Side-chain changes in a minibinder against dTDP-4-dehydrorhamnose 3,5-epimerase

The target was dTDP-4-dehydrorhamnose 3,5-epimerase from Alphaproteobacteria: MLEDADRAKQTITADGDIIRADLIDGLRFKDVKNVTARNGVVTELWRPEWLGPETQPAHIVYATLAGFCETNWHCHKRQNDLLFVVRGLIKIAFYDDRDASSTCGKLNVFPFSYVRPTLIAIPNGVWHALKNLDGQEAAYITMNDTAFMYEAPDDYRRPPGDASLPKPF

The starting design was an 84-residue minibinder: GLEEMERELEELLSQVGPENGWIKQLIEFLIRFIQQVMAGAPREDLEDYFEVLKSGLQEVSEEQRENHSEFFQVFEDFEDEFLS

Predicted starting complex, target first:
Amino acid sequence: MLEDADRAKQTITADGDIIRADLIDGLRFKDVKNVTARNGVVTELWRPEWLGPETQPAHIVYATLAGFCETNWHCHKRQNDLLFVVRGLIKIAFYDDRDASSTCGKLNVFPFSYVRPTLIAIPNGVWHALKNLDGQEAAYITMNDTAFMYEAPDDYRRPPGDASLPKPF
Amino acid sequence: GLEEMERELEELLSQVGPENGWIKQLIEFLIRFIQQVMAGAPREDLEDYFEVLKSGLQEVSEEQRENHSEFFQVFEDFEDEFLS
Repeated sequence: MLEDADRAKQTITADGDIIRADLIDGLRFKDVKNVTARNGVVTELWRPEWLGPETQPAHIVYATLAGFCETNWHCHKRQNDLLFVVRGLIKIAFYDDRDASSTCGKLNVFPFSYVRPTLIAIPNGVWHALKNLDGQEAAYITMNDTAFMYEAPDDYRRPPGDASLPKPF
Repeated sequence: GLEEMERELEELLSQVGPENGWIKQLIEFLIRFIQQVMAGAPREDLEDYFEVLKSGLQEVSEEQRENHSEFFQVFEDFEDEFLS
């Protein structure tokens, strides 16, 4: 399989600002395209060749975030996530808590919206938290490579004020 | 002012058909942005709005810019006010 356009390996975009050399190791952003059609807009969110073989969706969730609300920090031990903001403006914080990582301790915080459509690849072990910056409900899709295990979920959470993690926002 | 820009954008939005859905989304986003400015949103949040909108606008083709020049003029006027 050809190595597809990995945002960590591709530093060339129209704006350049979202693809930065100071990203958490393994955190990747891929610009995708809003395509105008006769009756709306079509945006392709994922193809198997885009972000490498370790990021293959097995479970897809559509979620909403009420105005001005924040999520907890979320982390997965084995699960890799893809995330896409489909409506609104969501600020996302990422924190690398992986002892063996070259970017351990690094915090990244960026805004995302459907008007600059971006597919976000979050490696396991990296914490993430979302904040809706607007009073209108926002929405996002997550796609992950492991189906949710109801009896032993690979889902670790901490509140935004937890002293063991930085403040996300 | 901002209220007049919002009204102008709403008029432009009413004139855009579904075949220009991308432009329609950009106009709607700027309307939301202006509403957040008028509501007194924190400057940090407004700067995030601006960053995302400006980046999204860079993807619009030259042909679409010419076809929707009134929208882009309102954005430029807003940008001047926002950055001043």

All structures and effects described here were predicted by computer, and none was confirmed by experiment.

The first mutant combined p.Glu19Asp and p.Gln36Ser. The binder's loop residue Glu19 had made a backbone hydrogen bond with target Arg38, while Gln36, in helix 2, had rested against target Asp134. The pair was predicted to impair binding. Asp19 kept the backbone bond and also leaned on Arg38, but Ser36 hardly reached Asp134. Serine may have been too short, although neither change was tested alone.

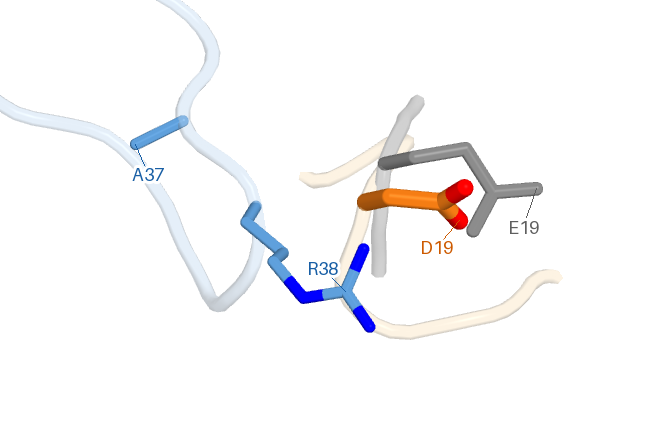
The change p.Glu19Asp beside target Ala37 and Arg38, with the old side chain gray, the new one orange and target residues blue. These views use one predicted model apiece and draw its polar contacts as dashes; some don't hold up in repeat predictions, and the text doesn't count them.

The change p.Asp48Glu lengthened an acidic side chain in helix 3 that had formed a salt bridge with target Lys91 and touched target Pro111 and Leu133. The predicted effect was strongly negative. Glu48 kept all those interactions, and only the contact between binder Val52 and target Ser113 disappeared. The extra methylene may have fitted poorly, but the contacts did not explain so large an effect.

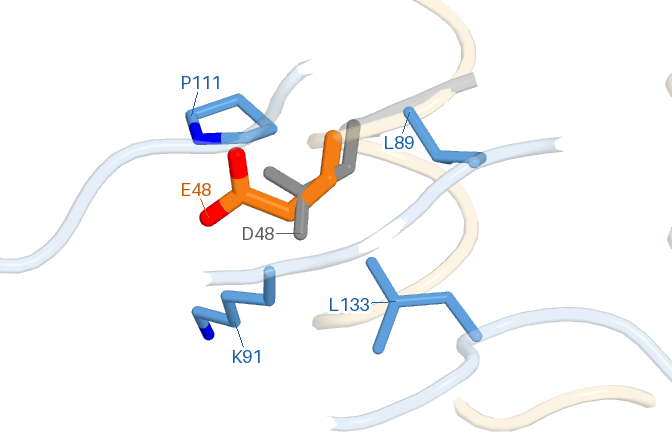
The change p.Asp48Glu among target Leu89, Lys91, Pro111 and Leu133.

Next, p.Glu19Thr and p.Asn20Leu altered the binder loop where Glu19 had bonded to the backbone of target Arg38 and Asn20 had grazed target Thr36. This mutant was predicted to bind more weakly. Thr19 touched Arg38 without the hydrogen bond, and Leu20 still only grazed Thr36. Binder Trp22 and Gln25 lost contact with target Asn34 and Val41, respectively. A shifted loop was a plausible cause, attributable to either change or both.

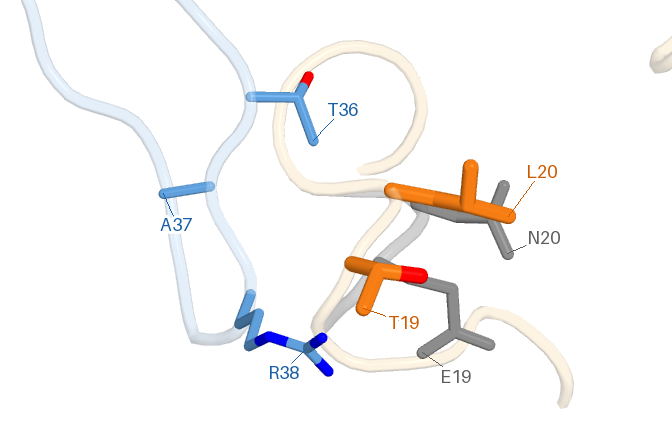
The changes p.Glu19Thr and p.Asn20Leu near target Thr36, Ala37 and Arg38.

In helix 3, p.Glu59Leu replaced a glutamate that had no lasting contact with the target. Predicted binding was essentially unchanged. Leu59 lay against target Arg116, while binder Glu51 lost its salt bridge to that arginine and binder Val52 also lost touch with it. Gains and losses may have cancelled.

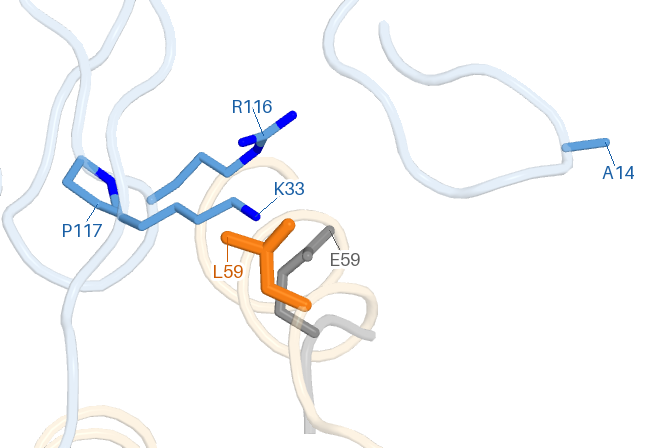
The change p.Glu59Leu with target Ala14, Lys33, Arg116 and Pro117.

The change p.Glu59Gln swapped the same unengaged glutamate for its uncharged amide. The predicted effect was neutral. Gln59 formed a hydrogen bond with target Asp31, which perhaps did little more than replace bonds to water. The starting sequence remained the working design.

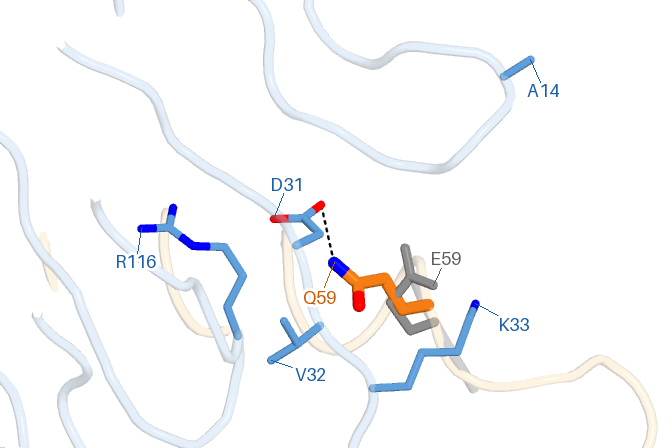
The change p.Glu59Gln near target Asp31, Lys33 and Arg116.

Another mutant paired p.Gly21Phe with p.Glu59Asp. Gly21, in helix 2, had only brushed target Thr36 and Val41, and Glu59 had no regular partner. Together the changes were predicted to impair binding severely. Phe21 pressed against target Gly40 and Val41, and Asp59 formed a salt bridge with target Lys33. However, binder Gln25 lost Val41, and binder Phe29 lost target Ser113 and Tyr114. Since other changes at position 59 had been tolerated, the new ring wedging helix 2 away seemed the likelier cause, though it was not isolated.

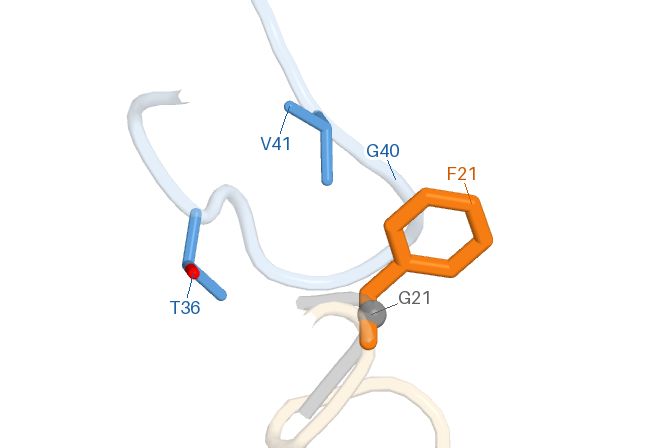
The change p.Gly21Phe beside target Thr36, Gly40 and Val41.

With p.Phe29Met, a flexible chain replaced the helix 2 ring that had lain across target Ser113, Tyr114 and Val115. The mutant was predicted to bind much more weakly. Met29 retained only Val115, and packing was lost elsewhere in helices 2 and 3, although binder Asp45 gained a salt bridge with target Lys131. Methionine is also hydrophobic, so the broad, rigid shape of the ring probably mattered.

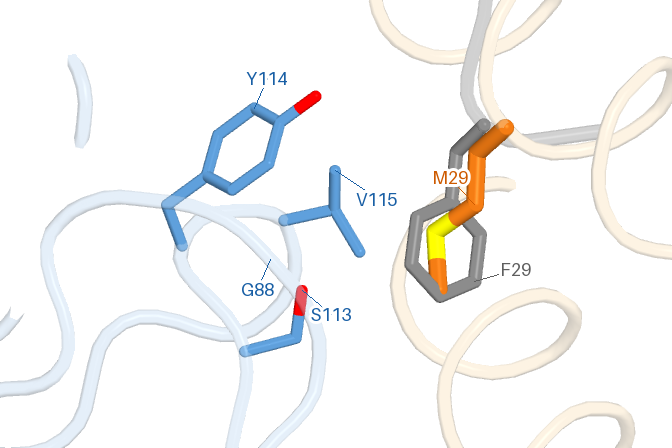
The change p.Phe29Met with target Gly88, Ser113, Tyr114 and Val115.

The change p.Gln36Asn shortened the helix 2 amide that had rested against target Asp134. It was predicted to improve binding. Asn36 made a hydrogen bond to Asp134, suggesting that its length placed the amide well for the acidic partner, whereas glutamine had merely touched it and serine had scarcely reached. Binder Pro18 also gained a backbone bond with target Gly40, and binder Phe29 reached target Leu89, while binder Tyr49 stopped packing against Asp134. This mutant became the working design.

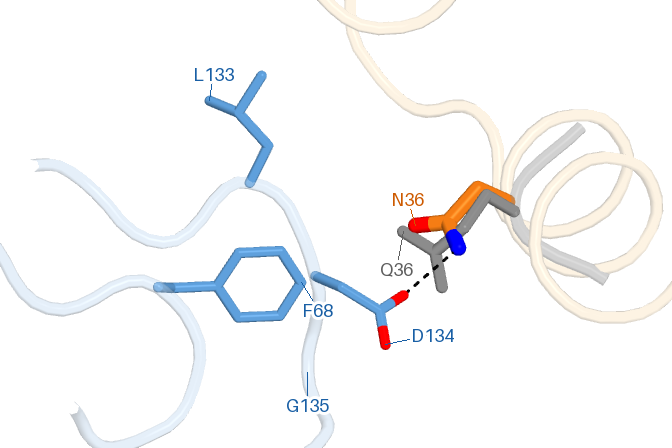
The change p.Gln36Asn near target Phe68, Leu133, Asp134 and Gly135.

On that background, p.Val52Met enlarged a helix 3 residue nestled among target Leu89, Pro111, Ser113 and Arg116. The predicted effect was negative. Met52 reached target Phe112 and Val115 but gave up Arg116. Its wider reach brought no benefit, perhaps because the site suited a compact side chain.

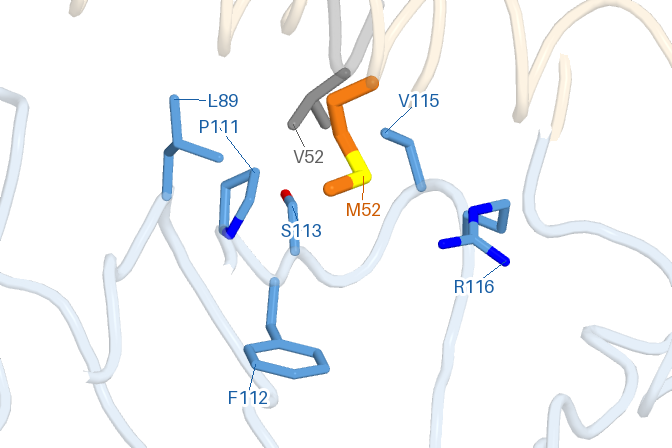
The change p.Val52Met among target Leu89, Pro111, Phe112, Ser113, Val115 and Arg116.

The change p.Val52Leu added a single carbon at the same site. It was predicted to impair binding. Leu52 kept Arg116 and reached target Ile18 and Phe112, but lost Ser113, and binder Phe29 parted from target Leu89. Both larger replacements had now fared worse, consistent with the short, beta-branched valine letting the helices settle better against the target.

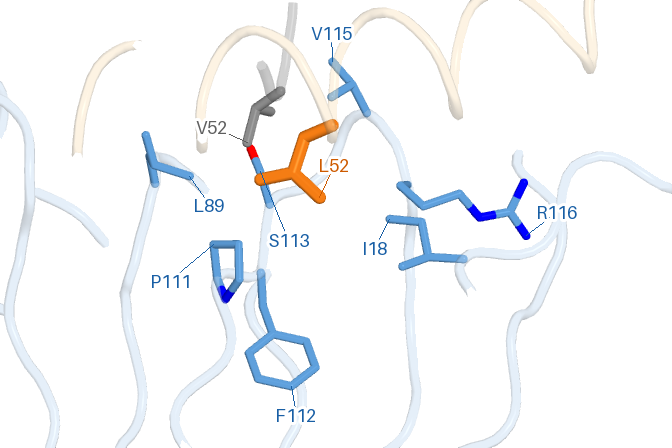
The change p.Val52Leu with target Ile18, Leu89, Pro111, Phe112, Ser113 and Arg116.

In helix 2, p.Gln25Arg introduced a positive charge where glutamine had touched target Val41 and Tyr114. Predicted binding stayed about the same, and the change was not kept. Arg25 had the same partners, so the methylene stretch common to both side chains may have mattered more than the polar tip.

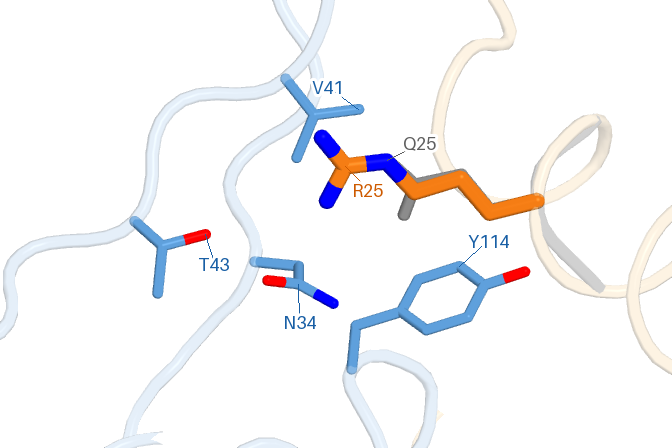
The change p.Gln25Arg near target Asn34, Val41, Thr43 and Tyr114.

The next mutant joined p.Pro18Glu with p.Tyr49Ser. The binder's loop residue Pro18 had touched target Asn39 and bonded to the backbone of target Gly40. Tyr49, in helix 3, had lain against target Leu89 and hydrogen-bonded to target Asp134. The predicted effect was strongly negative. Both new residues made only glancing contact, both hydrogen bonds vanished, and binder Val52 also lost Leu89. Giving up proline's rigidity, tyrosine's bulk or both could have been responsible.

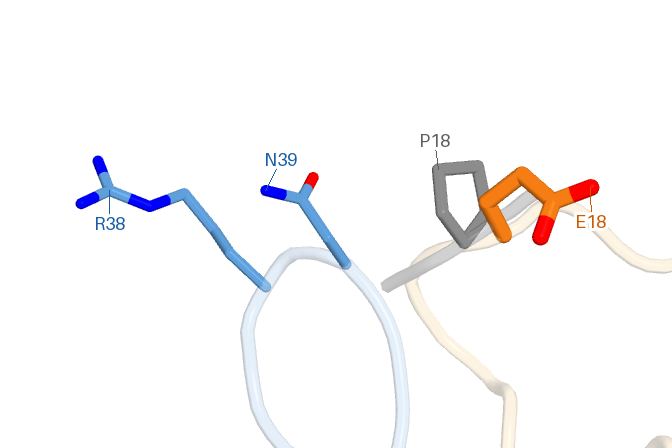
The change p.Pro18Glu beside target Arg38 and Asn39.

The change p.Phe29Met was then tried in the Asn36 working design, where the ring had touched target Leu89 as well as Ser113, Tyr114 and Val115. It was predicted to impair binding greatly. Met29 held Leu89 and Val115 but lost the others, and the bond between binder Pro18 and target Gly40 disappeared. The same result in a second background strengthened the case for an aromatic ring here.

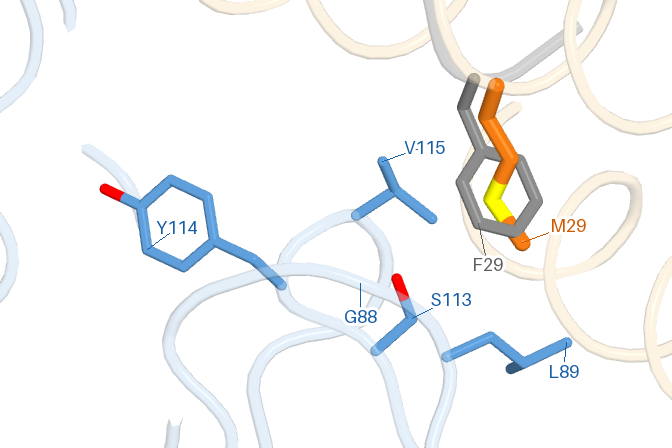
The change p.Phe29Met with target Gly88, Leu89, Ser113, Tyr114 and Val115.

Another mutant combined p.Trp22Gln and p.Ala41Arg. In the working design, Trp22 of helix 2 had rested on target Asn34, while the binder's loop residue Ala41 had no persistent partner. This mutant was predicted to bind more tightly and became the working design. Gln22 made a hydrogen bond involving the backbone with target Thr36, and Arg41 lay against target Phe68. Arginine often pairs favorably with aromatic rings, which offered one explanation, but the gain could not be assigned to either change alone.

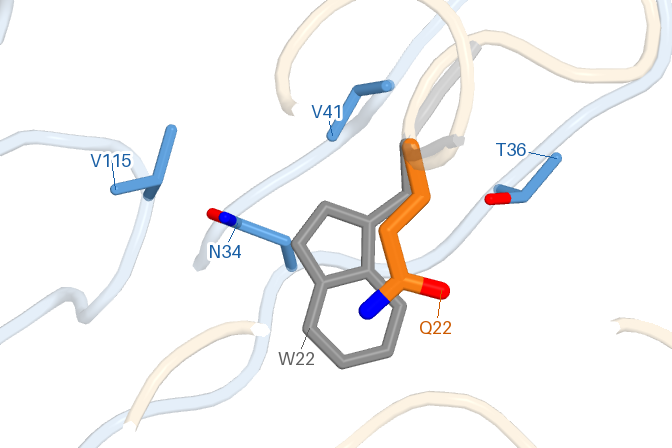
The change p.Trp22Gln near target Asn34, Thr36, Val41 and Val115.

In helix 3, p.Tyr49Trp enlarged a ring that now touched target Leu89 and Asp134 and hydrogen-bonded to the latter. The predicted effect was positive, and the change was carried forward. Trp49 kept both packing partners and bonded instead to the backbone of target Leu133, although binder Phe29 lost target Tyr114. The indole probably covered this patch more fully while still supplying a hydrogen bond donor, a combination beyond serine's reach.

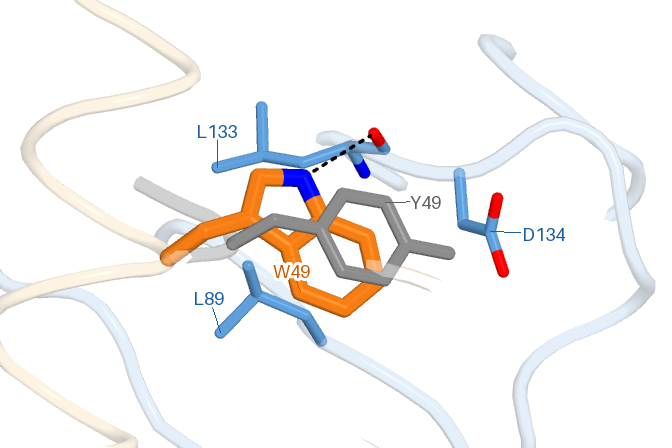
The change p.Tyr49Trp beside target Leu89, Leu133 and Asp134.

The change p.Pro18His replaced the loop proline that had touched target Asn39 and bonded to the backbone of target Gly40. It was predicted to leave binding much as it was and was not adopted. His18 kept Asn39 but lost the bond, suggesting that neither that bond nor proline itself was essential. This pointed toward Ser49 as the cause of the earlier paired loss, without clearing Glu18.

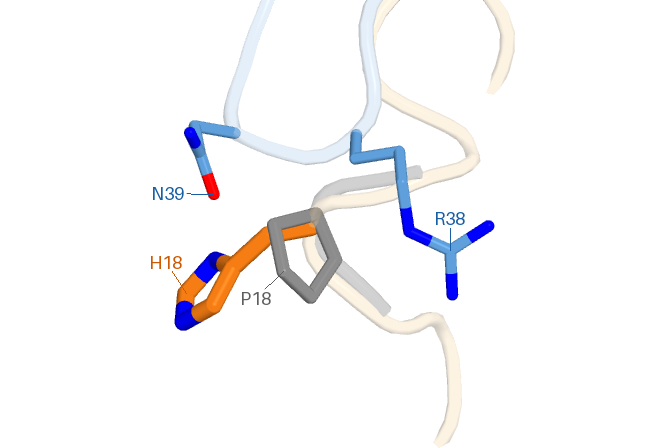
The change p.Pro18His beside target Arg38 and Asn39.

The best design overall carried p.Trp22Gln, p.Gln36Asn, p.Ala41Arg and p.Tyr49Trp. It was predicted to bind far more tightly than the starting design, and its interface was modelled with confidence.

Its sequence was: GLEEMERELEELLSQVGPENGQIKQLIEFLIRFIQNVMAGRPREDLEDWFEVLKSGLQEVSEEQRENHSEFFQVFEDFEDEFLS

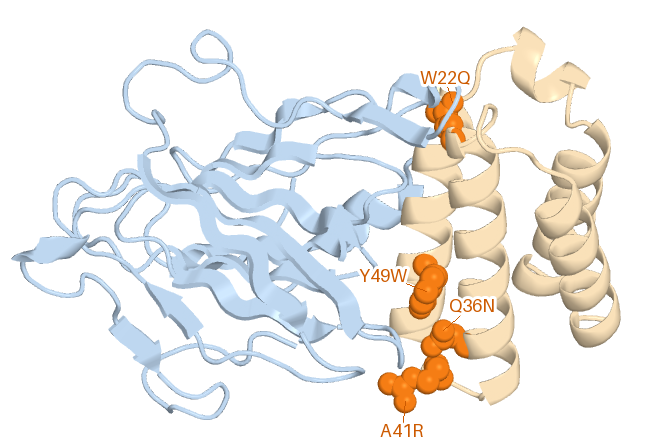
The whole final complex, with the target pale blue, the binder pale orange and side chains that differ from the start as orange spheres.

Taken together, the predictions favored a binder whose helices 2 and 3 covered target Leu89, Pro111 and Val115 with hydrophobic side chains of particular shapes: phenylalanine at position 29, compact valine at 52 and tryptophan at 49, alongside the untested Leu26. Around that patch they favored short polar residues, with binder Asn36 bonding to target Asp134 and binder Asp48 pairing with target Lys91. Binder Arg32 and Glu44, never varied, added salt bridges to Asp134 and Lys91, respectively. The binder loop at positions 18 and 19 met target Arg38 to Gly40 through backbone bonds and packing, and binder Gln22 and Arg41 were favored as a pair.

Binder positions 18, 25 and 59 tolerated the single changes tried, without predicted gain. The predictions argued against methionine at 29 and longer side chains at 48 or 52. Less certainly, because the evidence came from paired changes, they also argued against bulk at 21, serine at 36 or 49, and disturbing the loop at 19 and 20. Added contacts alone were a poor guide, and the favored side chains appeared to be those whose length and shape matched their site.